The target is a glyoxalase/fosfomycin resistance/dioxygenase domain-containing protein from Gammaproteobacteria.

Target sequence: MENLNTVEIKSFVPAKDFELSKRFYQTMGFEMSSEFDGIAYFKSGFCSFLLQDFYEPDHSNNFMMHLLVEDAQSWYTHVLKLNLDTEFGIKITELIEQPWGMLEFCLTDPSGVLWRIGENQ

Starting minibinder sequence: GRPKSAAEELVEKEQKKVPKEDGLTEEDLQRLVALLERLALDDDADKKEIAKEIRAIAAKYPEKMKRKVLKLLDFFQSVAMARQRRKNQ

Backbone model:
């Protein structure tokens, strides 16, 4: 019998300014559990990603992350309280129920990475 | 003395999350640190053999410590891959 069990899946999230992006994700509430030589490991609960000191505009501006959360309103309220626009120059959309049943909002990180943060209705 | 390396700090951080009786011996800690640094930074090193040595260290320890060593291996392998990609640009 083959063993096809998985252990983890992670994206390599680009960073135009690696130090700024580390501060951004820590401010959002992700834990940076490891960092070495331009790679930082971020996690929240069972979710994780790698932040990389690597930037190409077309790559970063077309990079999308989807974060499924238990409570999208709580995440939205939390993110708004952080005043991220003044410190990091990011954009945050309104919390909206989409036609496909996801209650979600979006933010763009300092490098142009799009995060869709949502809750199944 | 010399400041601790970033790799040493990461290994020590993970060891602190485990009961003292289940943690790395000093000898294994120092060997692990050296292996992880070579894996990540020495482009000419035999990375397959280094990974085997790290897995052999991990296998000596209880499940919680073993998992932490293997997660460190995965992280440093990711560093090595990213380093290679940057050099190929």
């Amino acid at each position: 019998m083959e063993n096809l069990n998985t252990v983890e899946i992670k994206s390599f999230v680009p960073a135009k300014d690696f130090e700024l992006s580390k501060r951004f994700y820590q401010t959002m509430g992700f834990e940076m559990s490891s960092e070495f030589d331009g790679i930082a490991y971020f996690k929240s609960g069972f979710c994780s990603f790698l932040l990389q000191d690597f930037y190409e505009p077309d790559h970063s501006n077309n990079f999308m992350m989807h974060l499924l959360v238990e409570d999208a309103q709580s995440w939205y309220t939390h993110v708004l309280k952080l005043n991220l626009d003044t410190e990091f120059g990011i954009k945050i959309t309104e919390l909206i129920e989409q036609p496909w049943g996801m209650l979600e909002f979006c933010l763009t990180d300092p490098s142009g990475v799009l995060w869709r943060i949502g809750e199944n209705q | 003395g010399r400041p601790k390396s970033a790799a040493e700090e990461l290994v020590e951080k993970e060891q602190k999350k485990v009961p003292k009786e289940d943690g790395l011996t000093e000898e294994d800690l120092q060997r692990l640190v050296a292996l992880l640094e070579r894996l990540a930074l020495d482009d000419d090193a035999d990375k397959k053999e280094i990974a085997k040595e790290i897995r052999a260290i991990a296998a000596k320890y209880p499940e919680k410590m073993k998992r932490k060593v293997l997660k460190l291996l995965d992280f440093f392998q990711s560093v090595a891959m990213a380093r290679q990609r940057r050099k190929n640009q």

All structures and binding effects described here are computed predictions, not experimental measurements.

## Design 1

The starting binder, our first baseline, has no reliable placement on the target, so its contacts are unknown. What does F75L, in its helix 4, do?

Result: Predicted affinity decreases. Leucine keeps the position hydrophobic without the ring, but the placement remains too uncertain to explain the loss.

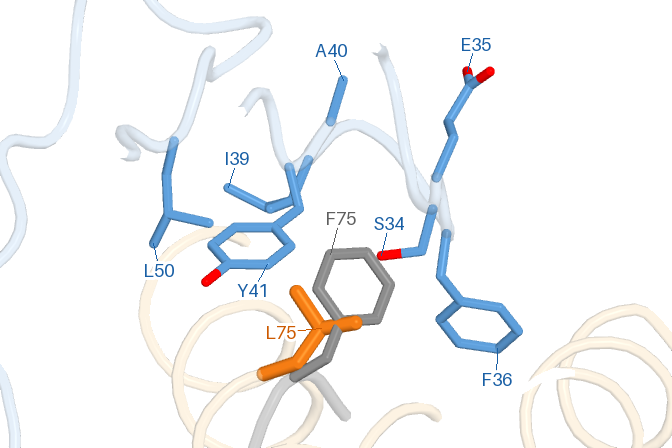
F75L near target S34, F36, I39 and Y41, with the old side chain gray, the new one orange and target residues blue. Dashes in these pictures mark polar contacts in a single prediction; the description keeps to bonds found in a majority of the models.

## Design 2

Still without known contacts, what if helix 4 takes F75S + S78L + V79L, shifting hydrophobic bulk farther along it?

Result: The combination is predicted to impair binding. No dependable complex emerges to show which mutation is responsible.

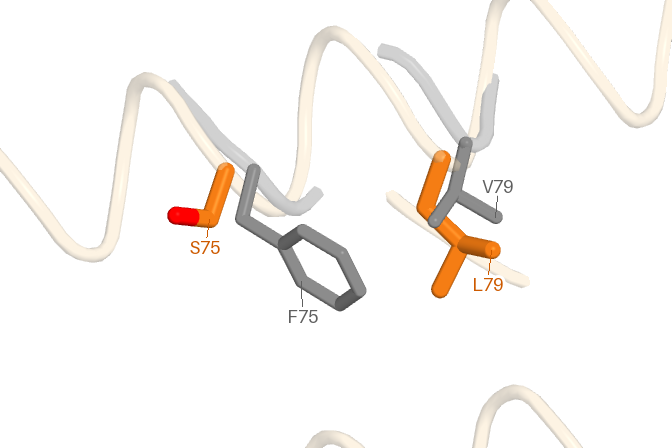
F75S + V79L, with the old binder overlaid on the new pose and no target residue near enough to draw.

## Design 3

How does L10F + F75M + S78G fare, changing helices 1 and 4 at positions whose partners are likewise unknown?

Result: This is a predicted loss, and the starting binder remains the baseline. Glycine can destabilize a helix, but the docking is too uncertain to supply a reason.

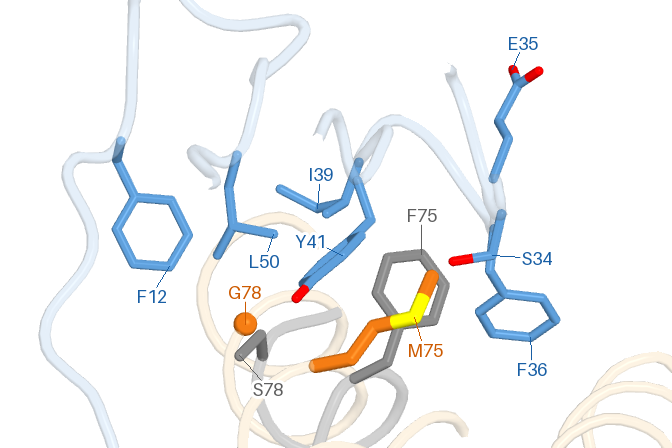
F75M + S78G near target F12, F36, I39 and Y41.

## Design 4

Binder R85 lies near the end of helix 4, with no established partner. What happens with R85Y, which exchanges a flexible, charged side chain for an aromatic one?

Result: Predicted affinity increases greatly, and this becomes the baseline. The binder now has a credible placement, with Y85 lying against target F54 and H59 and hydrogen bonding to H59. Tyrosine probably anchors it by offering both a ring to aromatic neighbors and a polar group to the histidine.

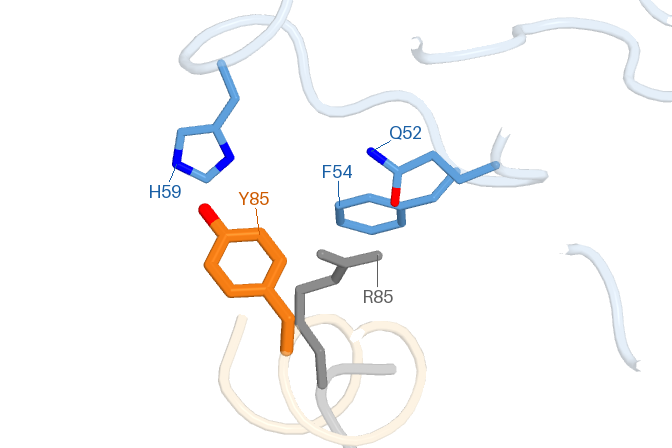
R85Y beside target Q52, F54 and H59.

## Design 5

In helix 1, binder E14 makes no consistent contact with the target. Does E14F matter?

Result: It is predicted to improve binding and is carried forward. F14 only grazes target S33 and S34, too little to explain the gain fully. Covering the edge of that strand may help, as may removing a negative charge.

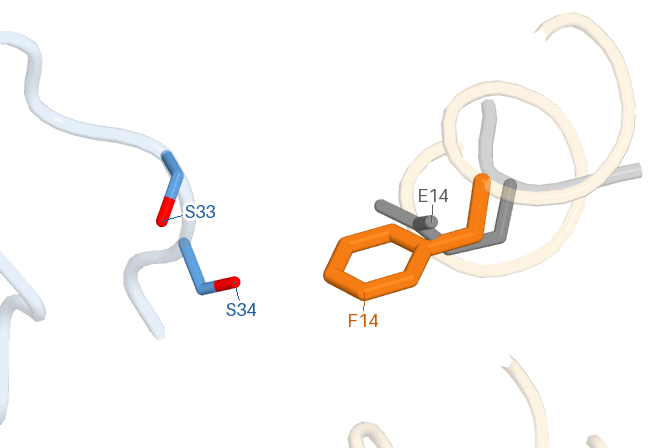
E14F beside target S33 and S34.

## Design 6

In helix 4, binder M81 rests on target F12, while binder R86 forms a salt bridge with target D37 and touches F54. What follows from M81I + R86Q?

Result: The pair brings a predicted gain and joins the baseline. Q86 keeps the F54 contact and hydrogen bonds to target Q52. I81 only brushes F12, but binder A82 now settles against that ring, while binder V79 leaves D37. The new hydrogen bond or the repacking could be responsible; the two mutations are not separated here.

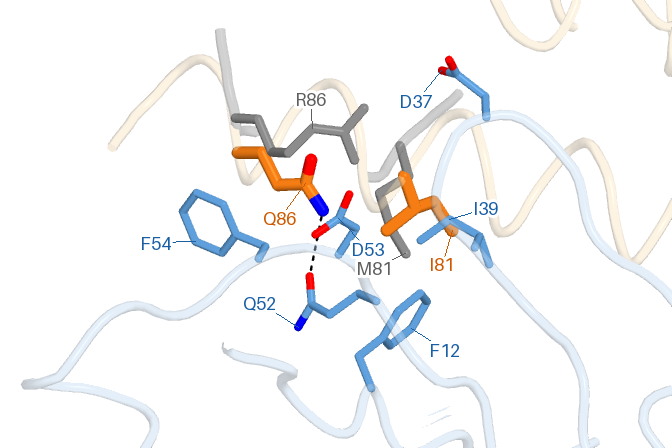
M81I + R86Q among target F12, D37, Q52 and F54.

## Design 7

Binder E9 in helix 1 and V33 in helix 2 have no lasting target contacts, and Q89, in the terminal loop, touches target F54. What do you expect of E9K + V33A + Q89V?

Result: Together they are predicted to be advantageous, and all enter the baseline. V89 lies against target F54, E56 and H59, while binder A7 eases away from target F36. Valine plausibly extends the patch around binder Y85, although the other mutations could contribute through charge or folding.

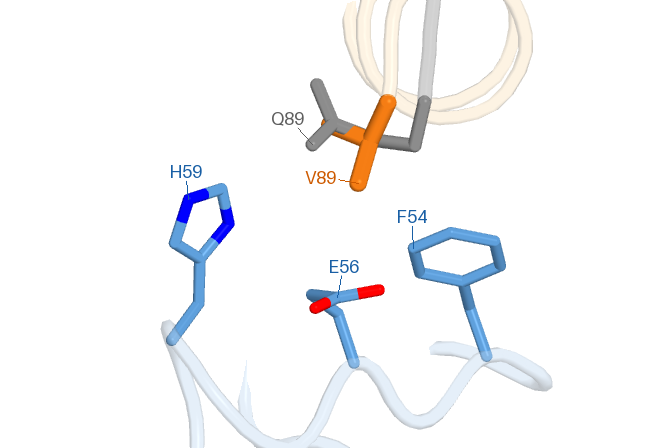
Q89V beside target F54, E56 and H59.

## Design 8

From helix 2, binder E37 contacts target F36, and binder L41 contacts target F36 and D37. What is the effect of E37Y + L41M?

Result: The pair is predicted to be tolerated, with about the same affinity, and is not adopted. Both new side chains keep the old partners, while binder A40 loses touch with F36. An extra ring beside F36 seems to add little in this combination.

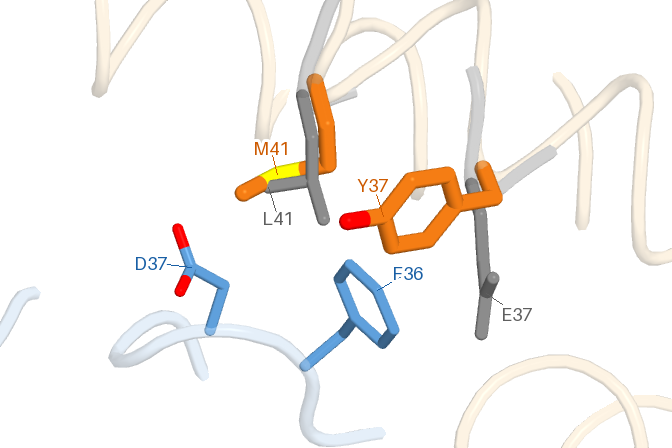
E37Y + L41M beside target F36 and D37.

## Design 9

In the baseline, binder F75 reaches from helix 4 to nestle among target S34, E35, F36, I39, Y41 and L50. How does the complex respond to F75P?

Result: Predicted affinity decreases sharply, and the binder can no longer be placed reliably. Proline removes the ring and lacks the backbone NH needed for helical hydrogen bonding, so it probably disrupts both the packing and the helix.

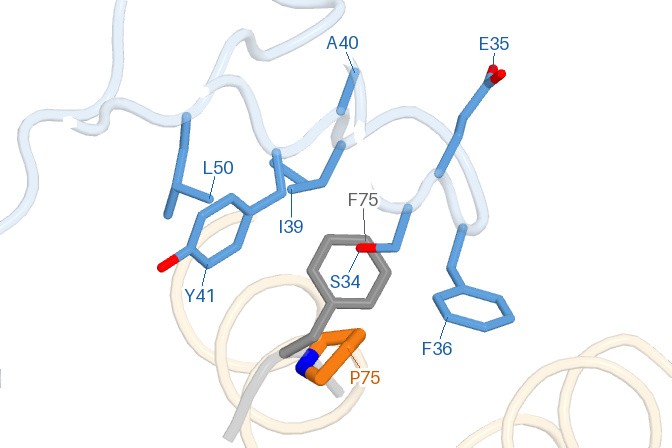
F75P among target S34, F36, I39, Y41 and L50.

## Design 10

Binder E37 touches target F36, and binder Q86 hydrogen bonds to target Q52 while resting on F54. What about E37Y + Q86R, which restores the original arginine?

Result: This design is predicted to impair binding. Y37 stays on F36, and binder Y85 gains contact with Q52. R86 keeps F54 but trades the hydrogen bond for a salt bridge to target D37. Designs 6 and 8 point toward Q86R as the cause without isolating it. An exposed salt bridge may be worth less than a well-placed neutral hydrogen bond.

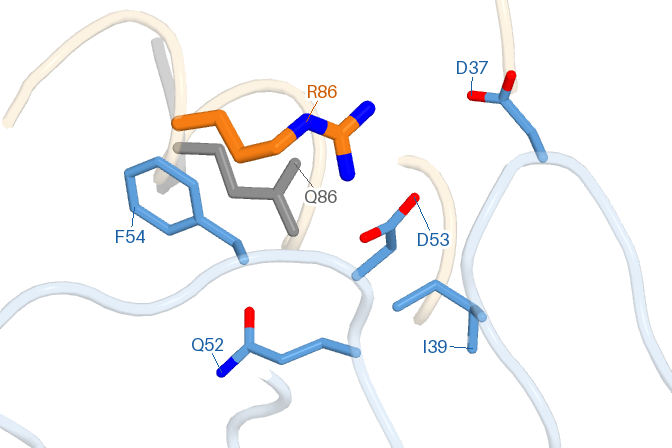
Q86R near target D37, Q52 and F54.

## Design 11

Binder K13, in helix 1, hydrogen bonds to the backbone of target S33. Binder D74, in helix 4, forms a salt bridge with target K10 but also sits near the like-charged E8. Where does K13M + D74Q leave the balance?

Result: The outcome is a predicted loss. M13 only skims S33, and Q74 has no stable partner. Relieving the repulsion apparently fails to repay the lost polar contacts, though this pair alone cannot show which matters.

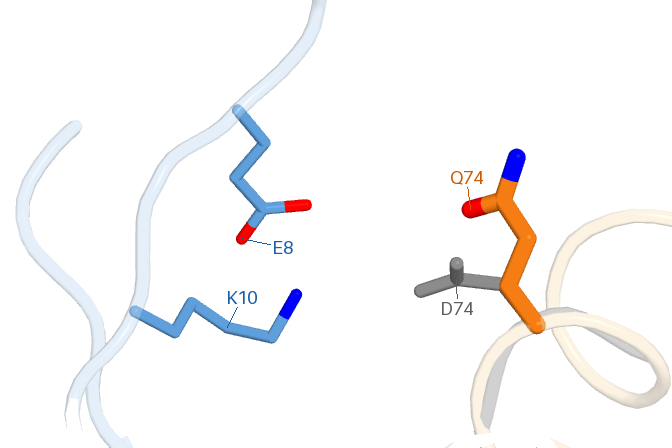
D74Q near target E8 and K10.

## Design 12

Binder F75 sits against target S34, E35, F36, I39, Y41 and L50. What does adding a hydroxyl through F75Y do?

Result: It is predicted to be severely damaging. Y75 hydrogen bonds to the backbone of target F36 and I39, and binder L10 reaches F36, but binder Y85 loses its hold on target F54 and H59. Accommodating the hydroxyl seems to shift the binder, so that new bonds at one site cost an anchor at another.

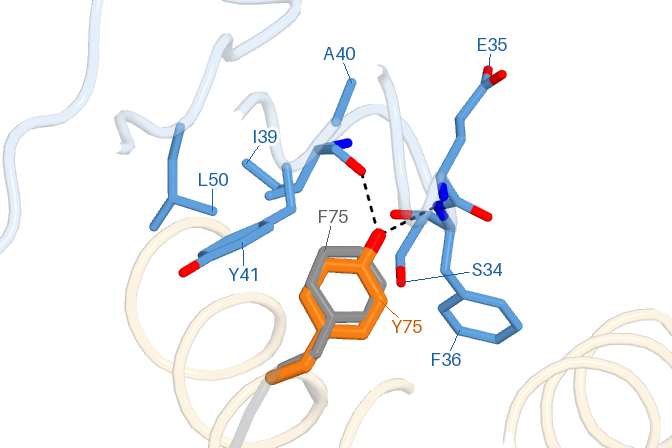
F75Y among target F36, I39, Y41 and L50.

## Design 13

Binder S78, in helix 4, lies against target F12. What comes of the extra methyl group in S78T?

Result: Predicted affinity decreases. T78 reaches target K10 and L50 as well as F12, and binder K13 gains a hydrogen bond to the backbone of target M32. However, binder F75 loses L50, and binder Y85 loses its packing with target F54 and its hydrogen bond to H59. The branched side chain may act as a wedge.

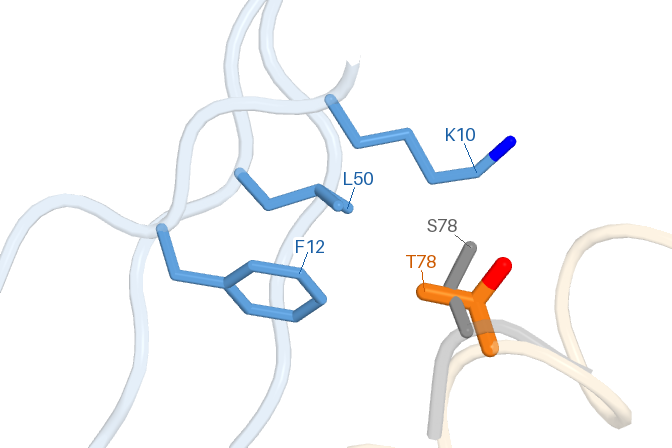
S78T beside target K10, F12 and L50.

## Design 14

Binder A7, in helix 1, is just within reach of target F36, and binder Q86 engages target Q52 and F54. How does A7L + Q86A fare, enlarging one side chain and trimming the other?

Result: There is a large predicted loss. L7 presses on F36 and A86 retains F54, but the Q52 hydrogen bond disappears. In helix 1, A6, L10 and K13 also lose their respective contacts with target F36, S34 and S33. Displacement of that helix, the missing glutamine or both may be to blame.

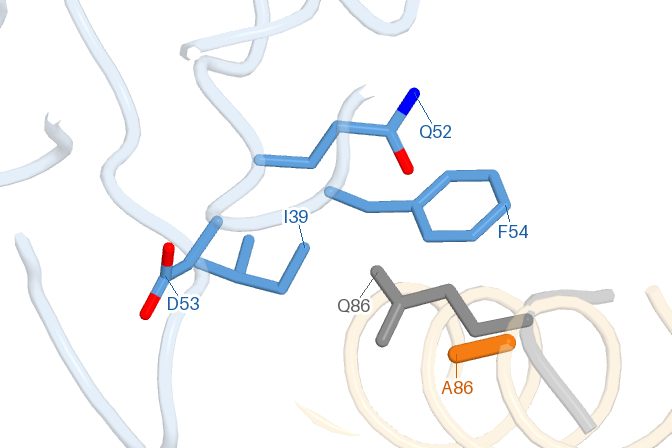
Q86A near target I39, Q52 and F54.

## Design 15

Binder L10 touches target S34, and binder F75 spans the surface from S34 to Y41 and L50. What happens with L10I + F75M, which keeps both positions hydrophobic?

Result: The pair is predicted to impair binding greatly. I10 moves to target F36, while M75 keeps only Y41, with packing and a backbone hydrogen bond. A flexible chain probably cannot replace the broad ring, although L10I may share responsibility.

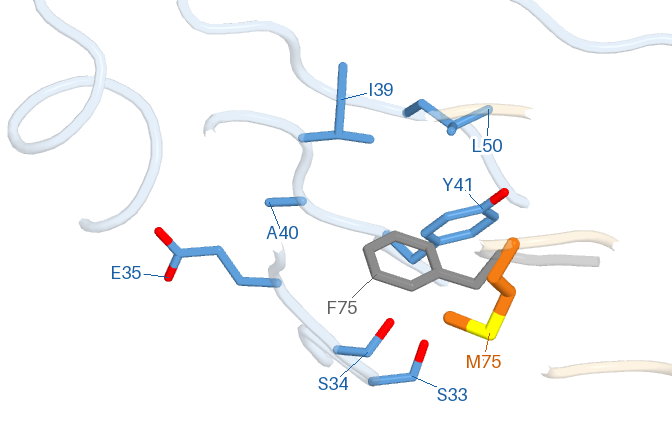
F75M among target S34, I39, Y41 and L50.

## Design 16

What does K13M do alone, given that binder K13 donates a hydrogen bond to the backbone of target S33?

Result: Predicted affinity is essentially unchanged, and the baseline stays. M13 makes only glancing contact with S33, so the hydrogen bond appears dispensable. This points to D74Q as the source of the loss in design 11.

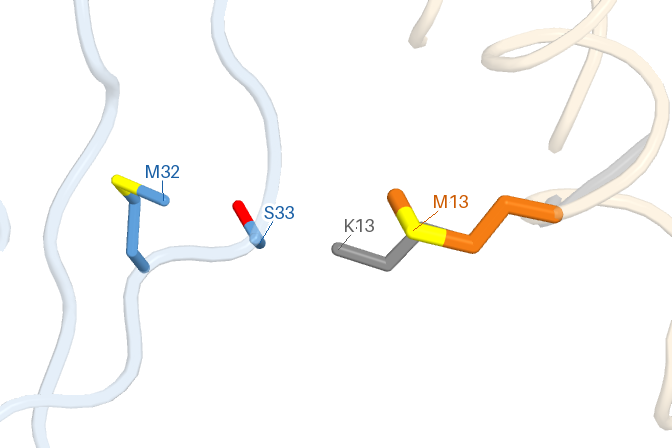
K13M beside target M32 and S33.

## Design 17

Along helix 4, binder D74 pairs with target K10, F75 occupies its broad site around target Y41, and V79 meets target F36 and I39. What would you predict for D74Y + F75P + V79L?

Result: The combination is predicted to be highly damaging, leaving no trustworthy pose. F75P does this alone in design 9, so it is probably sufficient, and we learn little about the other mutations.

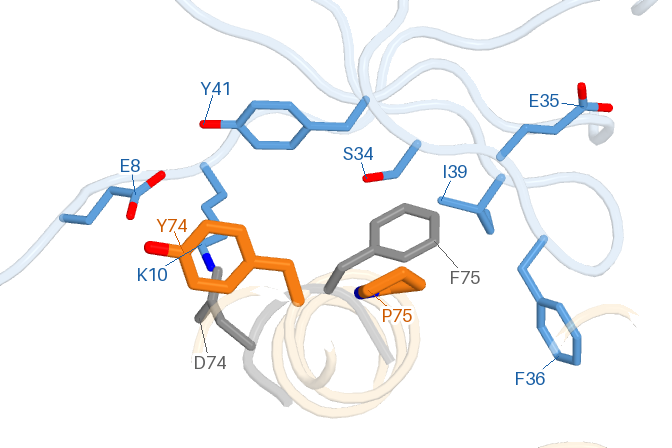
D74Y + F75P overlaid on the earlier design's pose, near target E8, K10, F36 and Y41.

## Design 18

Binder D74 faces both attraction from target K10 and repulsion from target E8. How does a nonpolar side chain, D74M, compare?

Result: Predicted affinity decreases. M74 lightly touches target V7 and E8, and the salt bridge is gone. As with glutamine, the likely lesson is that pairing with K10 is worth more than escaping E8.

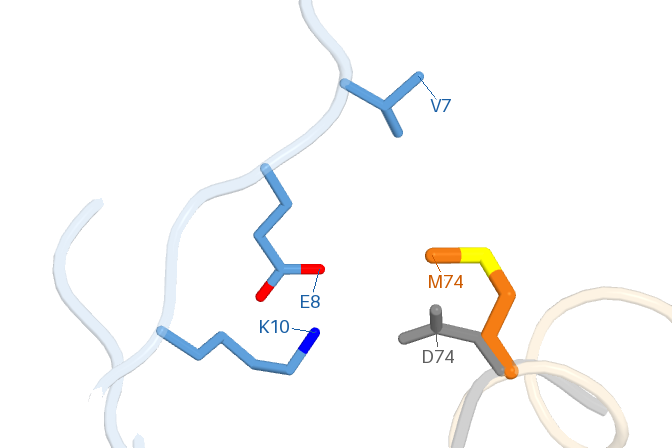
D74M near target V7, E8 and K10.

## What the target wants

The best design overall is design 7, with a large predicted gain over the start and a confidently modelled interface. It carries E9K + E14F + V33A + M81I + R85Y + R86Q + Q89V.

Final sequence: GRPKSAAEKLVEKFQKKVPKEDGLTEEDLQRLAALLERLALDDDADKKEIAKEIRAIAAKYPEKMKRKVLKLLDFFQSVAIARQYQKNV

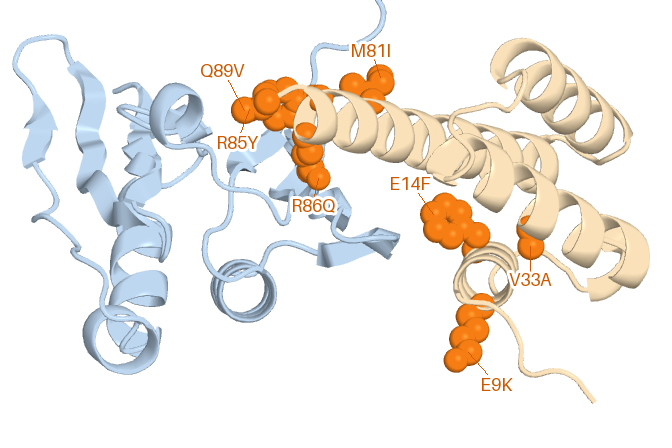
The final complex, with the target pale blue, the binder pale orange and side chains that differ from the start as orange spheres.

The predictions favor aromatic anchors on binder helix 4: phenylalanine at 75, against target F36, I39, Y41 and L50, and tyrosine at 85, against target F54 and H59. Between them, small residues at 78 and 82 fit over target F12. Aspartate at 74 is favored opposite target K10. Glutamine at 86, bonding to target Q52, and valine at 89 also appear suitable, though neither is tested alone.

Binder A6, E37, A40, L41, F76 and V79 surround target F36, while binder L10 and F14 cover target S34, with phenylalanine preferred to glutamate at 14.

The predictions argue against proline or even tyrosine at 75, against threonine's added bulk at 78, and against giving up the charge at 74. They favor keeping both anchors seated over adding a local contact that dislodges either one.